The target is a type II toxin-antitoxin system RelE/ParE family toxin from Parabacteroides johnsonii, possibly one domain of the full protein: MVEVNSIRWKDGALDDLTTIAQWYSNDDRPQVAEKIVAEILHSIDLLMTNPCMGRVDILLSDDTMRYRSFVAHPYYKIIYYTDDTNHVVHIMAIWDCRRDIASMKDLLSR

The starting binder is a nanobody (VHH), numbered sequentially along its chain rather than by an antibody scheme: QVQLVQSGGGLVQAGGSLRLSCAASVRNSTPFLMGWYRQAPGKQRELVADIFLNGTTLYADSGKGRFTISRDNAKNTVYLQMNRLKPEDTAVYYCHALGRDTRTGSAWGQGTQVTVSS

Predicted starting complex, target first:
Amino acid sequence: MVEVNSIRWKDGALDDLTTIAQWYSNDDRPQVAEKIVAEILHSIDLLMTNPCMGRVDILLSDDTMRYRSFVAHPYYKIIYYTDDTNHVVHIMAIWDCRRDIASMKDLLSR
Amino acid sequence: QVQLVQSGGGLVQAGGSLRLSCAASVRNSTPFLMGWYRQAPGKQRELVADIFLNGTTLYADSGKGRFTISRDNAKNTVYLQMNRLKPEDTAVYYCHALGRDTRTGSAWGQGTQVTVSS
């Protein structure tokens, strides 16, 4: 397993993080938002030394793109792929596990 | 490529105030998220506050109502105003930043000691 030199966030993934924070803040549950954001960021930092910790997501992947995912919180999973040539992990989305798979495929094409 | 330089810590009596600053050295972009964590001796590092580029703020319960996070995007600087300090606020405070071009995940400052005496 090759360690990662950097993590790159897609703009959509940054937007997902902001949307999560705003949703709980608007629902008068800001302490839930702070915990979830912290857990997500911690889990993403673990990819620096464990880039293959997420399983290959067969439903999202095809011959051209091999997406990995792991659950960072019971409600949220991280969608990413690894660029082994450049030692980069690309964070593609933070997905609400309660939403259907067709919606997730649309987000990845953003 | 983001370097974070912290200032503003020190020793203060209980009930006092401190303002922490953290300046980001960035190229071509303003950090998307900036904020503060703290770690007391023998404890795990915990979130204190975050502020997003769009102004959304998150606060941990420990400092809620006493701490205010703000940012000056022209200076790429985040501030934590800490009022009514308690001895249990004693910790090393770390700023962090996340940019879309951050190459190593979240960037972290060097840490600054805050000590609140009775």

The site combines a helical face of the toxin with a nearby strand. On the helical face, the nanobody's CDR1 residue Phe32 meets target Leu14. In CDR2, Phe52 covers target Leu17, Thr18 and Ala21, Thr56 hydrogen-bonds to Gln22, and Leu58 lies against Ala21, Ala33, Glu34 and Val37. CDR3 reaches the strand: Leu98 rests on target Trp9 and Leu14, Arg100 forms a salt bridge with Asp11, and Arg103 runs alongside Ser6 and Ile7, close to the like charge of Arg8.

All structures and binding changes here are predictions from a computational model, not measurements. Each candidate is made from, and compared with, the parent, meaning the best design so far.

## Candidate 1: positions 101 and 106

Changing aspartate 101 to glutamate and serine 106 to isoleucine, both in CDR3, gives a candidate that ranks higher. Asp101 only grazes target Arg8, whereas Glu101, one methylene longer, forms a salt bridge with it and a hydrogen bond to Ser6. Ser106 hardly reaches target Asp45, while Ile106 sets a hydrophobic side chain against Leu41. Binder Phe32 also picks up target Thr18. Either substitution could account for the gain, and both pass into the new parent.

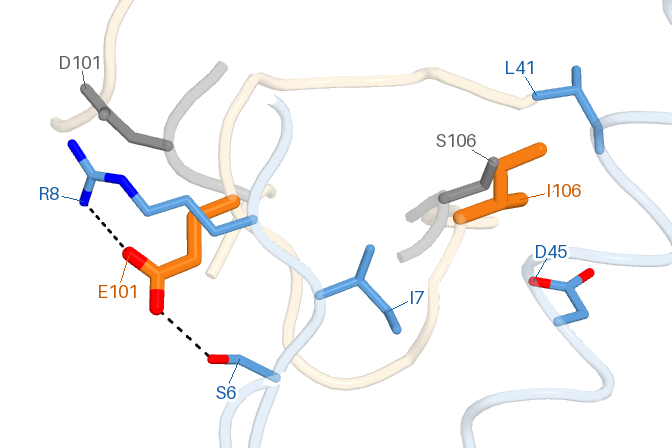
Aspartate 101 to glutamate and serine 106 to isoleucine near target Ser6, Ile7, Arg8, Leu41 and Asp45, with old side chains gray, new ones orange and target residues blue. In every panel, a dashed line is a polar contact in that particular model; the description keeps to bonds found in a majority of the models.

## Candidate 2: position 33

With leucine 33 to phenylalanine in CDR1, the design ranks lower. The ring settles on target Leu41, which the leucine only brushes, but binder Phe52 loses target Leu17 and binder Leu58 loses Val37. The extra bulk may gain its contact by disturbing the neighbouring CDR2 packing.

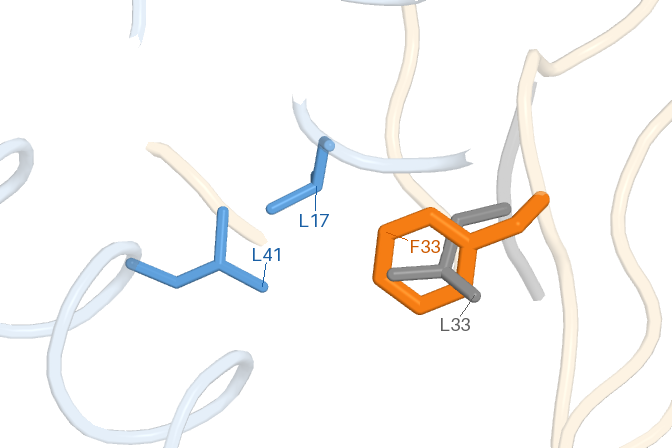
Leucine 33 to phenylalanine, with target Leu17 and Leu41.

## Candidate 3: position 58

The CDR2 substitution leucine 58 to tyrosine ranks far lower. Leu58 fits among target Ala21, Ala33, Glu34 and Val37, and with tyrosine the model finds no reliable binding arrangement. A long, rigid ring with a polar tip is probably too much for this closely fitted, mostly nonpolar patch.

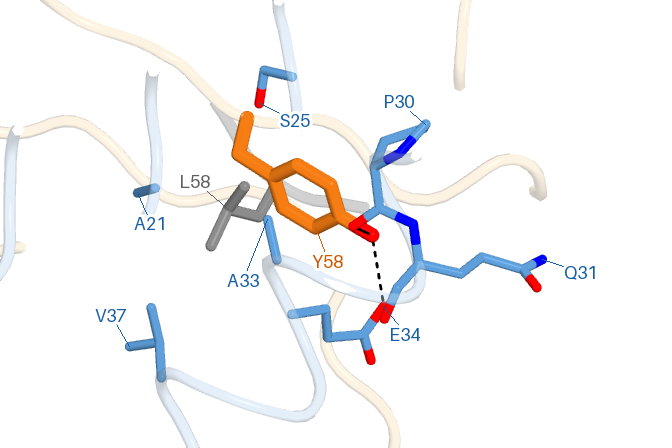
Leucine 58 to tyrosine amid target Ala21, Ser25, Pro30, Gln31, Ala33, Glu34 and Val37.

## Candidate 4: position 52

Also in CDR2, phenylalanine 52 to leucine puts the candidate far below the parent. Phe52 spans target Leu17, Thr18, Ala21 and Val37, but leucine holds only Thr18. In CDR3, binder Leu98 loses target Leu14, and Glu101 no longer lies against Arg8. Hydrophobicity alone seems insufficient where a broad ring bridges the target's helices.

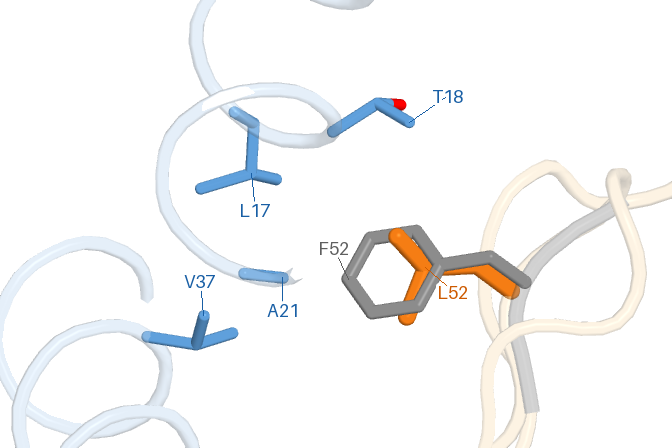
Phenylalanine 52 to leucine, facing target Leu17, Thr18, Ala21 and Val37.

## Candidate 5: position 104

Threonine 104 to alanine, in CDR3, leaves the ranking about the same. Thr104 skims target Asp45 and Met48, and alanine skims only Met48. The threonine side chain apparently contributes little, and the parent is retained.

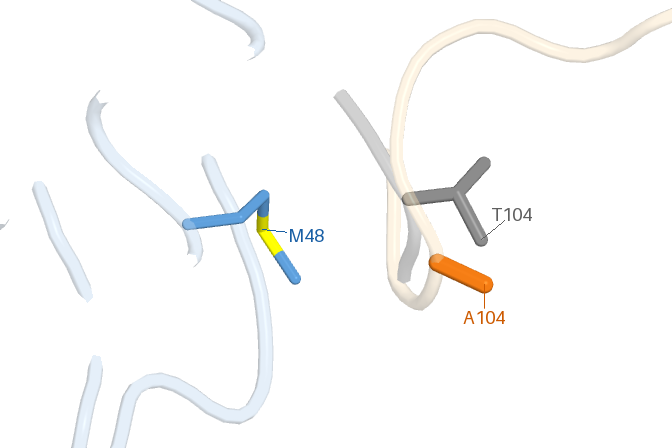
Threonine 104 to alanine beside target Met48.

## Candidate 6: position 52

A candidate carrying phenylalanine 52 to isoleucine ranks far lower. Like leucine, isoleucine keeps target Thr18 but gives up Leu17, Ala21 and Val37. Other contacts go too: binder Phe32 with target Thr18, Leu58 with Ala33, and Leu98 with Leu14. Since both aliphatic shapes fare alike, the missing ring surface is the likely cause.

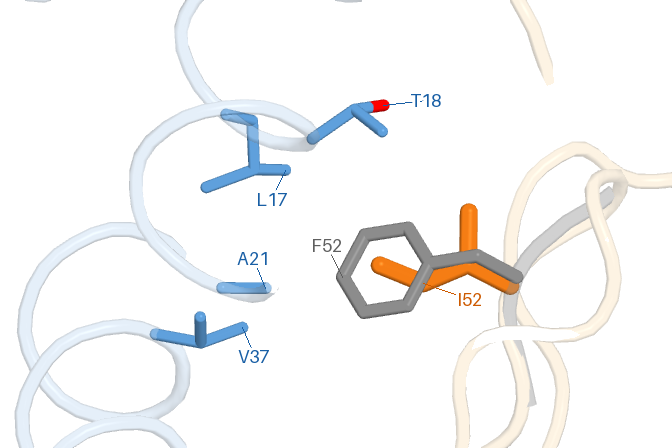
Phenylalanine 52 to isoleucine, with target Leu17, Thr18, Ala21 and Val37.

## Candidate 7: positions 104 and 105

Together, threonine 104 to serine and glycine 105 to threonine in CDR3 rank lower. Ser104 stays as peripheral as the threonine. Gly105 makes only glancing contact with target Ile7, Asp45 and Met48, while Thr105 presses against Leu41 and Asp45. The added contact does not explain the decline. One possibility is that the loop needs glycine's backbone freedom, though the serine may share responsibility.

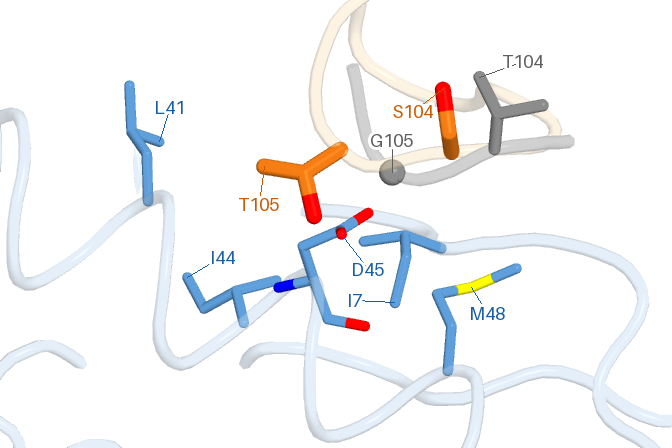
Glycine 105 to threonine and threonine 104 to serine, near target Ile7, Leu41, Ile44, Asp45 and Met48.

## Candidate 8: positions 104 and 105

Pairing threonine 104 to serine with glycine 105 to leucine ranks below the parent. Ser104 remains marginal, while Leu105 reaches target Leu41, Ile44 and Asp45 and makes a backbone hydrogen bond to Asp45. Binder Arg100 gains target Leu14, but Leu98 loses it, and Phe32 loses Thr18. Filling the space beside glycine may unsettle packing that matters more.

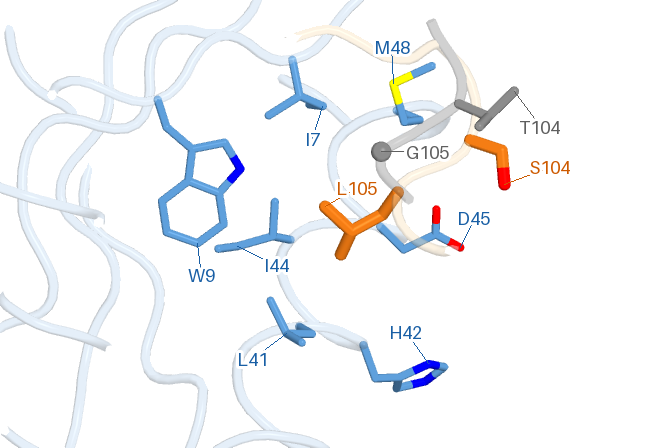
Glycine 105 to leucine and threonine 104 to serine, with target Ile7, Trp9, Leu41, Ile44, Asp45 and Met48.

## Candidate 9: positions 100 and 105

The ranking drops when arginine 100 to tyrosine is combined with glycine 105 to proline in CDR3. Tyr100 lies on target Trp9 and Leu14 and removes a positive charge near Arg8, but gives up the Asp11 salt bridge and the backbone hydrogen bond with Trp9. Pro105 makes no lasting target contact, and binder Glu101 loses its hydrogen bond to target Ser6 and its packing along the strand. Either substitution could be loosening CDR3.

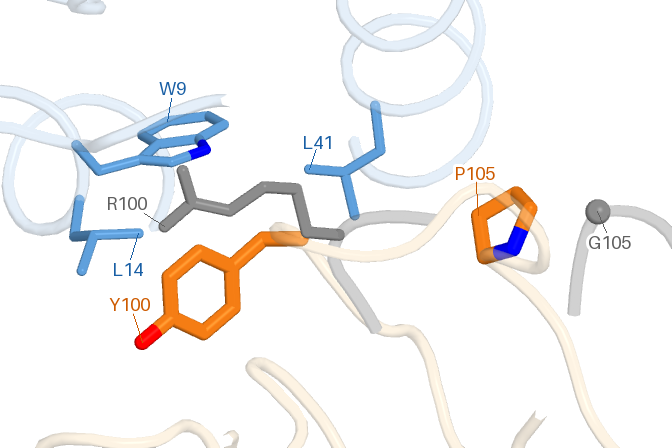
Arginine 100 to tyrosine and glycine 105 to proline near target Trp9, Leu14 and Leu41, with the old binder laid onto the new pose.

## Candidate 10: positions 98 and 100

Leucine 98 to asparagine plus arginine 100 to isoleucine, both in CDR3, ranks lower. The small, polar Asn98 leaves target Trp9 and Leu14 and scarcely reaches Leu41. Ile100 takes over the vacated surface but lacks arginine's bonds to target Asp11 and the Trp9 backbone.

The pose shifts. Binder Tyr37 and Lys64 gain polar contacts with target Glu34 and Asp28, and Phe32 reaches Leu17. Meanwhile binder Phe52 loses target Leu17, Leu58 loses Val37, and Glu101 loses its bond to Ser6. The cost cannot be assigned to one substitution.

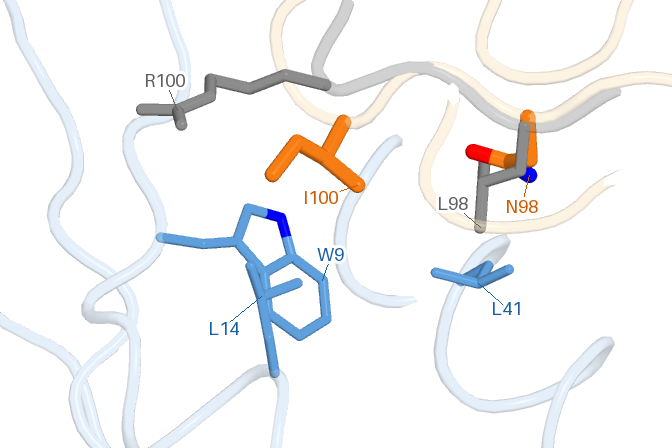
Arginine 100 to isoleucine and leucine 98 to asparagine near target Trp9, Leu14 and Leu41, with the old binder superposed on the new pose.

## Candidate 11: position 103

Arginine 103 to glutamine, in CDR3, yields a lower-ranking design. In this parent, Arg103 only brushes target Asn5, Ser6 and Met48, as does its replacement, so direct contacts do not explain the result. Nearby, binder Glu101 loses its hold on target Ser6, suggesting that the arginine helps position the loop.

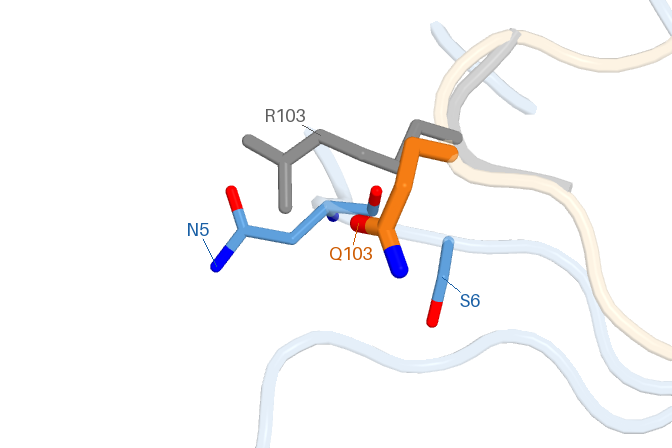
Arginine 103 to glutamine beside target Asn5 and Ser6.

## Candidate 12: position 32

Changing phenylalanine 32 to leucine in CDR1 sends the candidate far down the ranking. Phe32 rests on target Leu14 and Thr18, and without it the model cannot place the nanobody with confidence. The ring's reach and flat face appear important for seating the binder on this helix.

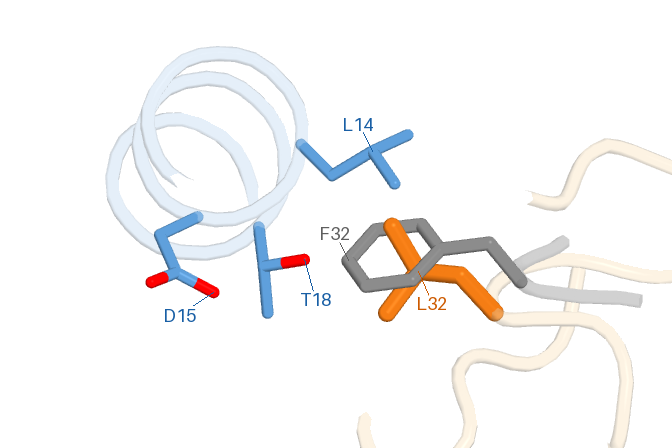
Phenylalanine 32 to leucine, with target Leu14, Asp15 and Thr18.

## Candidate 13: positions 32 and 105

Phenylalanine 32 to tyrosine in CDR1, together with glycine 105 to asparagine in CDR3, ranks lower. Tyr32 keeps target Leu14 but loses Thr18. Unlike glycine, Asn105 hydrogen-bonds to target Trp9 and the Leu41 backbone, and lies against Ile44 and Asp45. These additions do not account for the decline. Every candidate replacing Gly105 has ranked lower, which casts suspicion on that position, but each carries a second substitution.

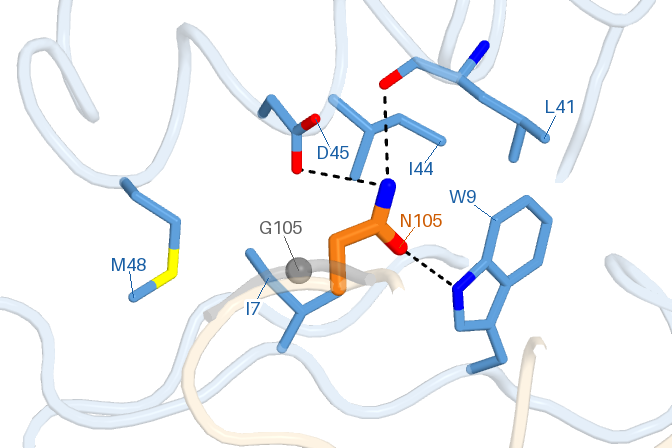
Glycine 105 to asparagine among target Ile7, Trp9, Leu41, Ile44, Asp45 and Met48.

## Candidate 14: position 98

With leucine 98 to tyrosine in CDR3, the candidate ranks higher. Leu98 touches target Trp9 and Leu14, whereas Tyr98 lies against Trp9 and Leu41 and hydrogen-bonds to Trp9. A ring with a hydroxyl plausibly suits tryptophan, which offers both a nonpolar surface and a polar NH.

In the binder's framework, Tyr37 gains a hydrogen bond to target Glu34 and Lys64 a salt bridge with Asp28. Binder Arg100 adds a bond to the target's Trp9 backbone, although Phe32 loses Thr18 and Leu58 loses Val37. This candidate becomes the parent.

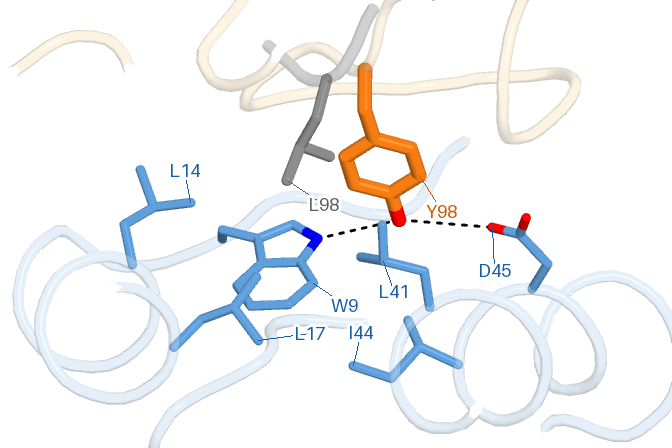
Leucine 98 to tyrosine, with target Trp9, Leu14, Leu17, Leu41, Ile44 and Asp45.

## Candidate 15: positions 52 and 59

The CDR2 pair phenylalanine 52 to tryptophan and tyrosine 59 to arginine ranks about level with the parent. Trp52 keeps target Leu17, Thr18 and Ala21 and extends to Val37, while Arg59, like the tyrosine, only grazes Pro30. Binder Tyr37, Leu58 and Thr102 gain packing on target Glu34, Ser25 and Ile7 respectively, but Glu101 loses its packing on Arg8. A larger aromatic seems tolerated at 52, at least in this pairing. Neither substitution is carried forward.

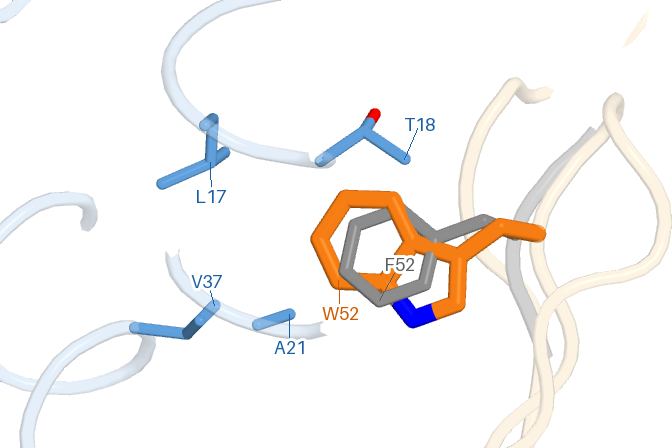
Phenylalanine 52 to tryptophan, facing target Leu17, Thr18, Ala21 and Val37.

## Candidate 16: position 100

On its own, arginine 100 to leucine in CDR3 ranks far lower. Leucine preserves the packing on target Trp9 and Leu14 but loses the Asp11 salt bridge and the hydrogen bonds to the Trp9 backbone. Binder Glu101 also loses its bond to target Ser6 and its packing on Ser6 and Arg8. Echoing the tyrosine and isoleucine variants, this suggests that Arg100's polar interactions help hold CDR3 along the strand.

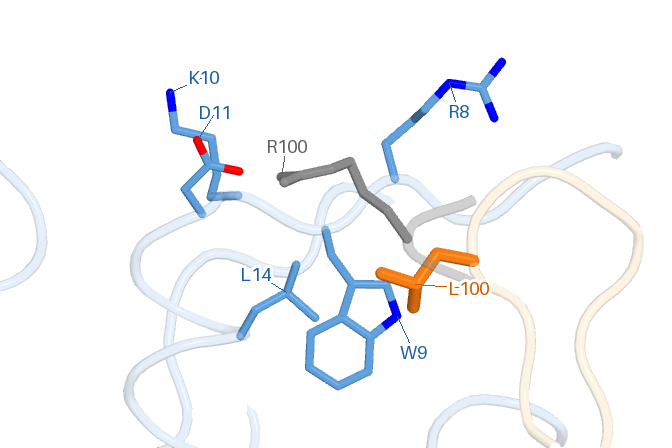
Arginine 100 to leucine, with target Arg8, Trp9, Lys10, Asp11 and Leu14.

## Candidate 17: position 32

Phenylalanine 32 to tyrosine, made alone in CDR1, ranks above the parent. The ring keeps this parent's contacts with target Leu14 and Leu17, and the tyrosine adds hydrogen bonds to the Leu14 and Thr18 backbone and the Thr18 side chain. Binder Tyr37 now also rests on target Glu34, while Phe52 loses Leu17 and Arg100 loses part of its hold on Trp9.

The hydroxyl probably helps by finding polar partners while the ring stays seated. Candidate 13 carries the same substitution without these bonds, but it has Asn105 and lacks Tyr98, so the benefit may depend on context. Tyr32 is kept.

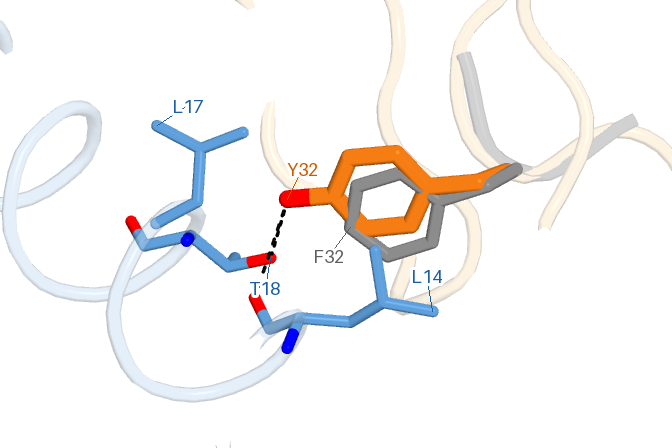
Phenylalanine 32 to tyrosine against target Leu14, Leu17 and Thr18.

## The resulting design

Candidate 17 is the best overall, with Tyr32, Tyr98, Glu101 and Ile106. It ranks far higher than the starting nanobody, and its predicted interface is confident.

Its sequence is: QVQLVQSGGGLVQAGGSLRLSCAASVRNSTPYLMGWYRQAPGKQRELVADIFLNGTTLYADSGKGRFTISRDNAKNTVYLQMNRLKPEDTAVYYCHAYGRETRTGIAWGQGTQVTVSS

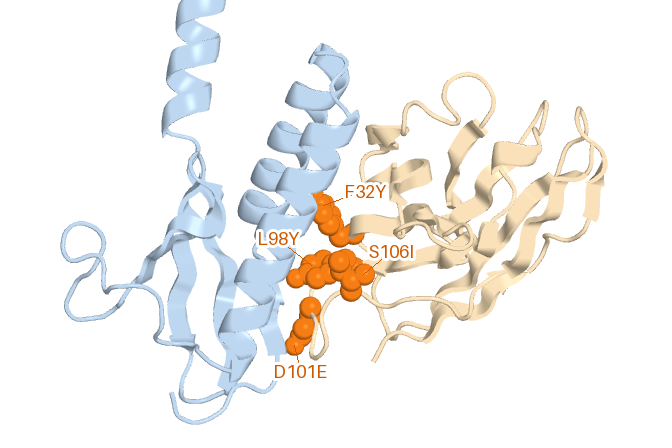
The whole final complex, with the target pale blue, the binder pale orange and side chains that differ from the start as orange spheres.

## What this target wants from a binder

On the helical face, the predictions favor aromatic rings at binder positions 32 and 52, covering target Leu14, Leu17, Thr18 and Ala21. Tyrosine does best at 32 when it can hydrogen-bond to the helix. Binder position 58 favors leucine over a bulky tyrosine beside target Ala21 and Ala33, and framework Tyr37 and Lys64 supply polar partners for target Glu34 and Asp28.

Along the strand, the predictions favor binder Tyr98 against target Trp9 and Leu41, with arginine retained at 100 and 103. Binder Glu101, which reaches target Ser6 and Arg8, and Ile106, which covers Leu41, are supported as a pair.

They argue against aliphatic replacements for the rings at 32 and 52, phenylalanine at 33 and hydrophobic replacements for Arg100. Glycine remains the safer choice at 105, although that evidence comes only from paired substitutions. In these models, extra contact is no guarantee of a higher rank, especially when it disturbs the helical packing or CDR3's hold on the strand.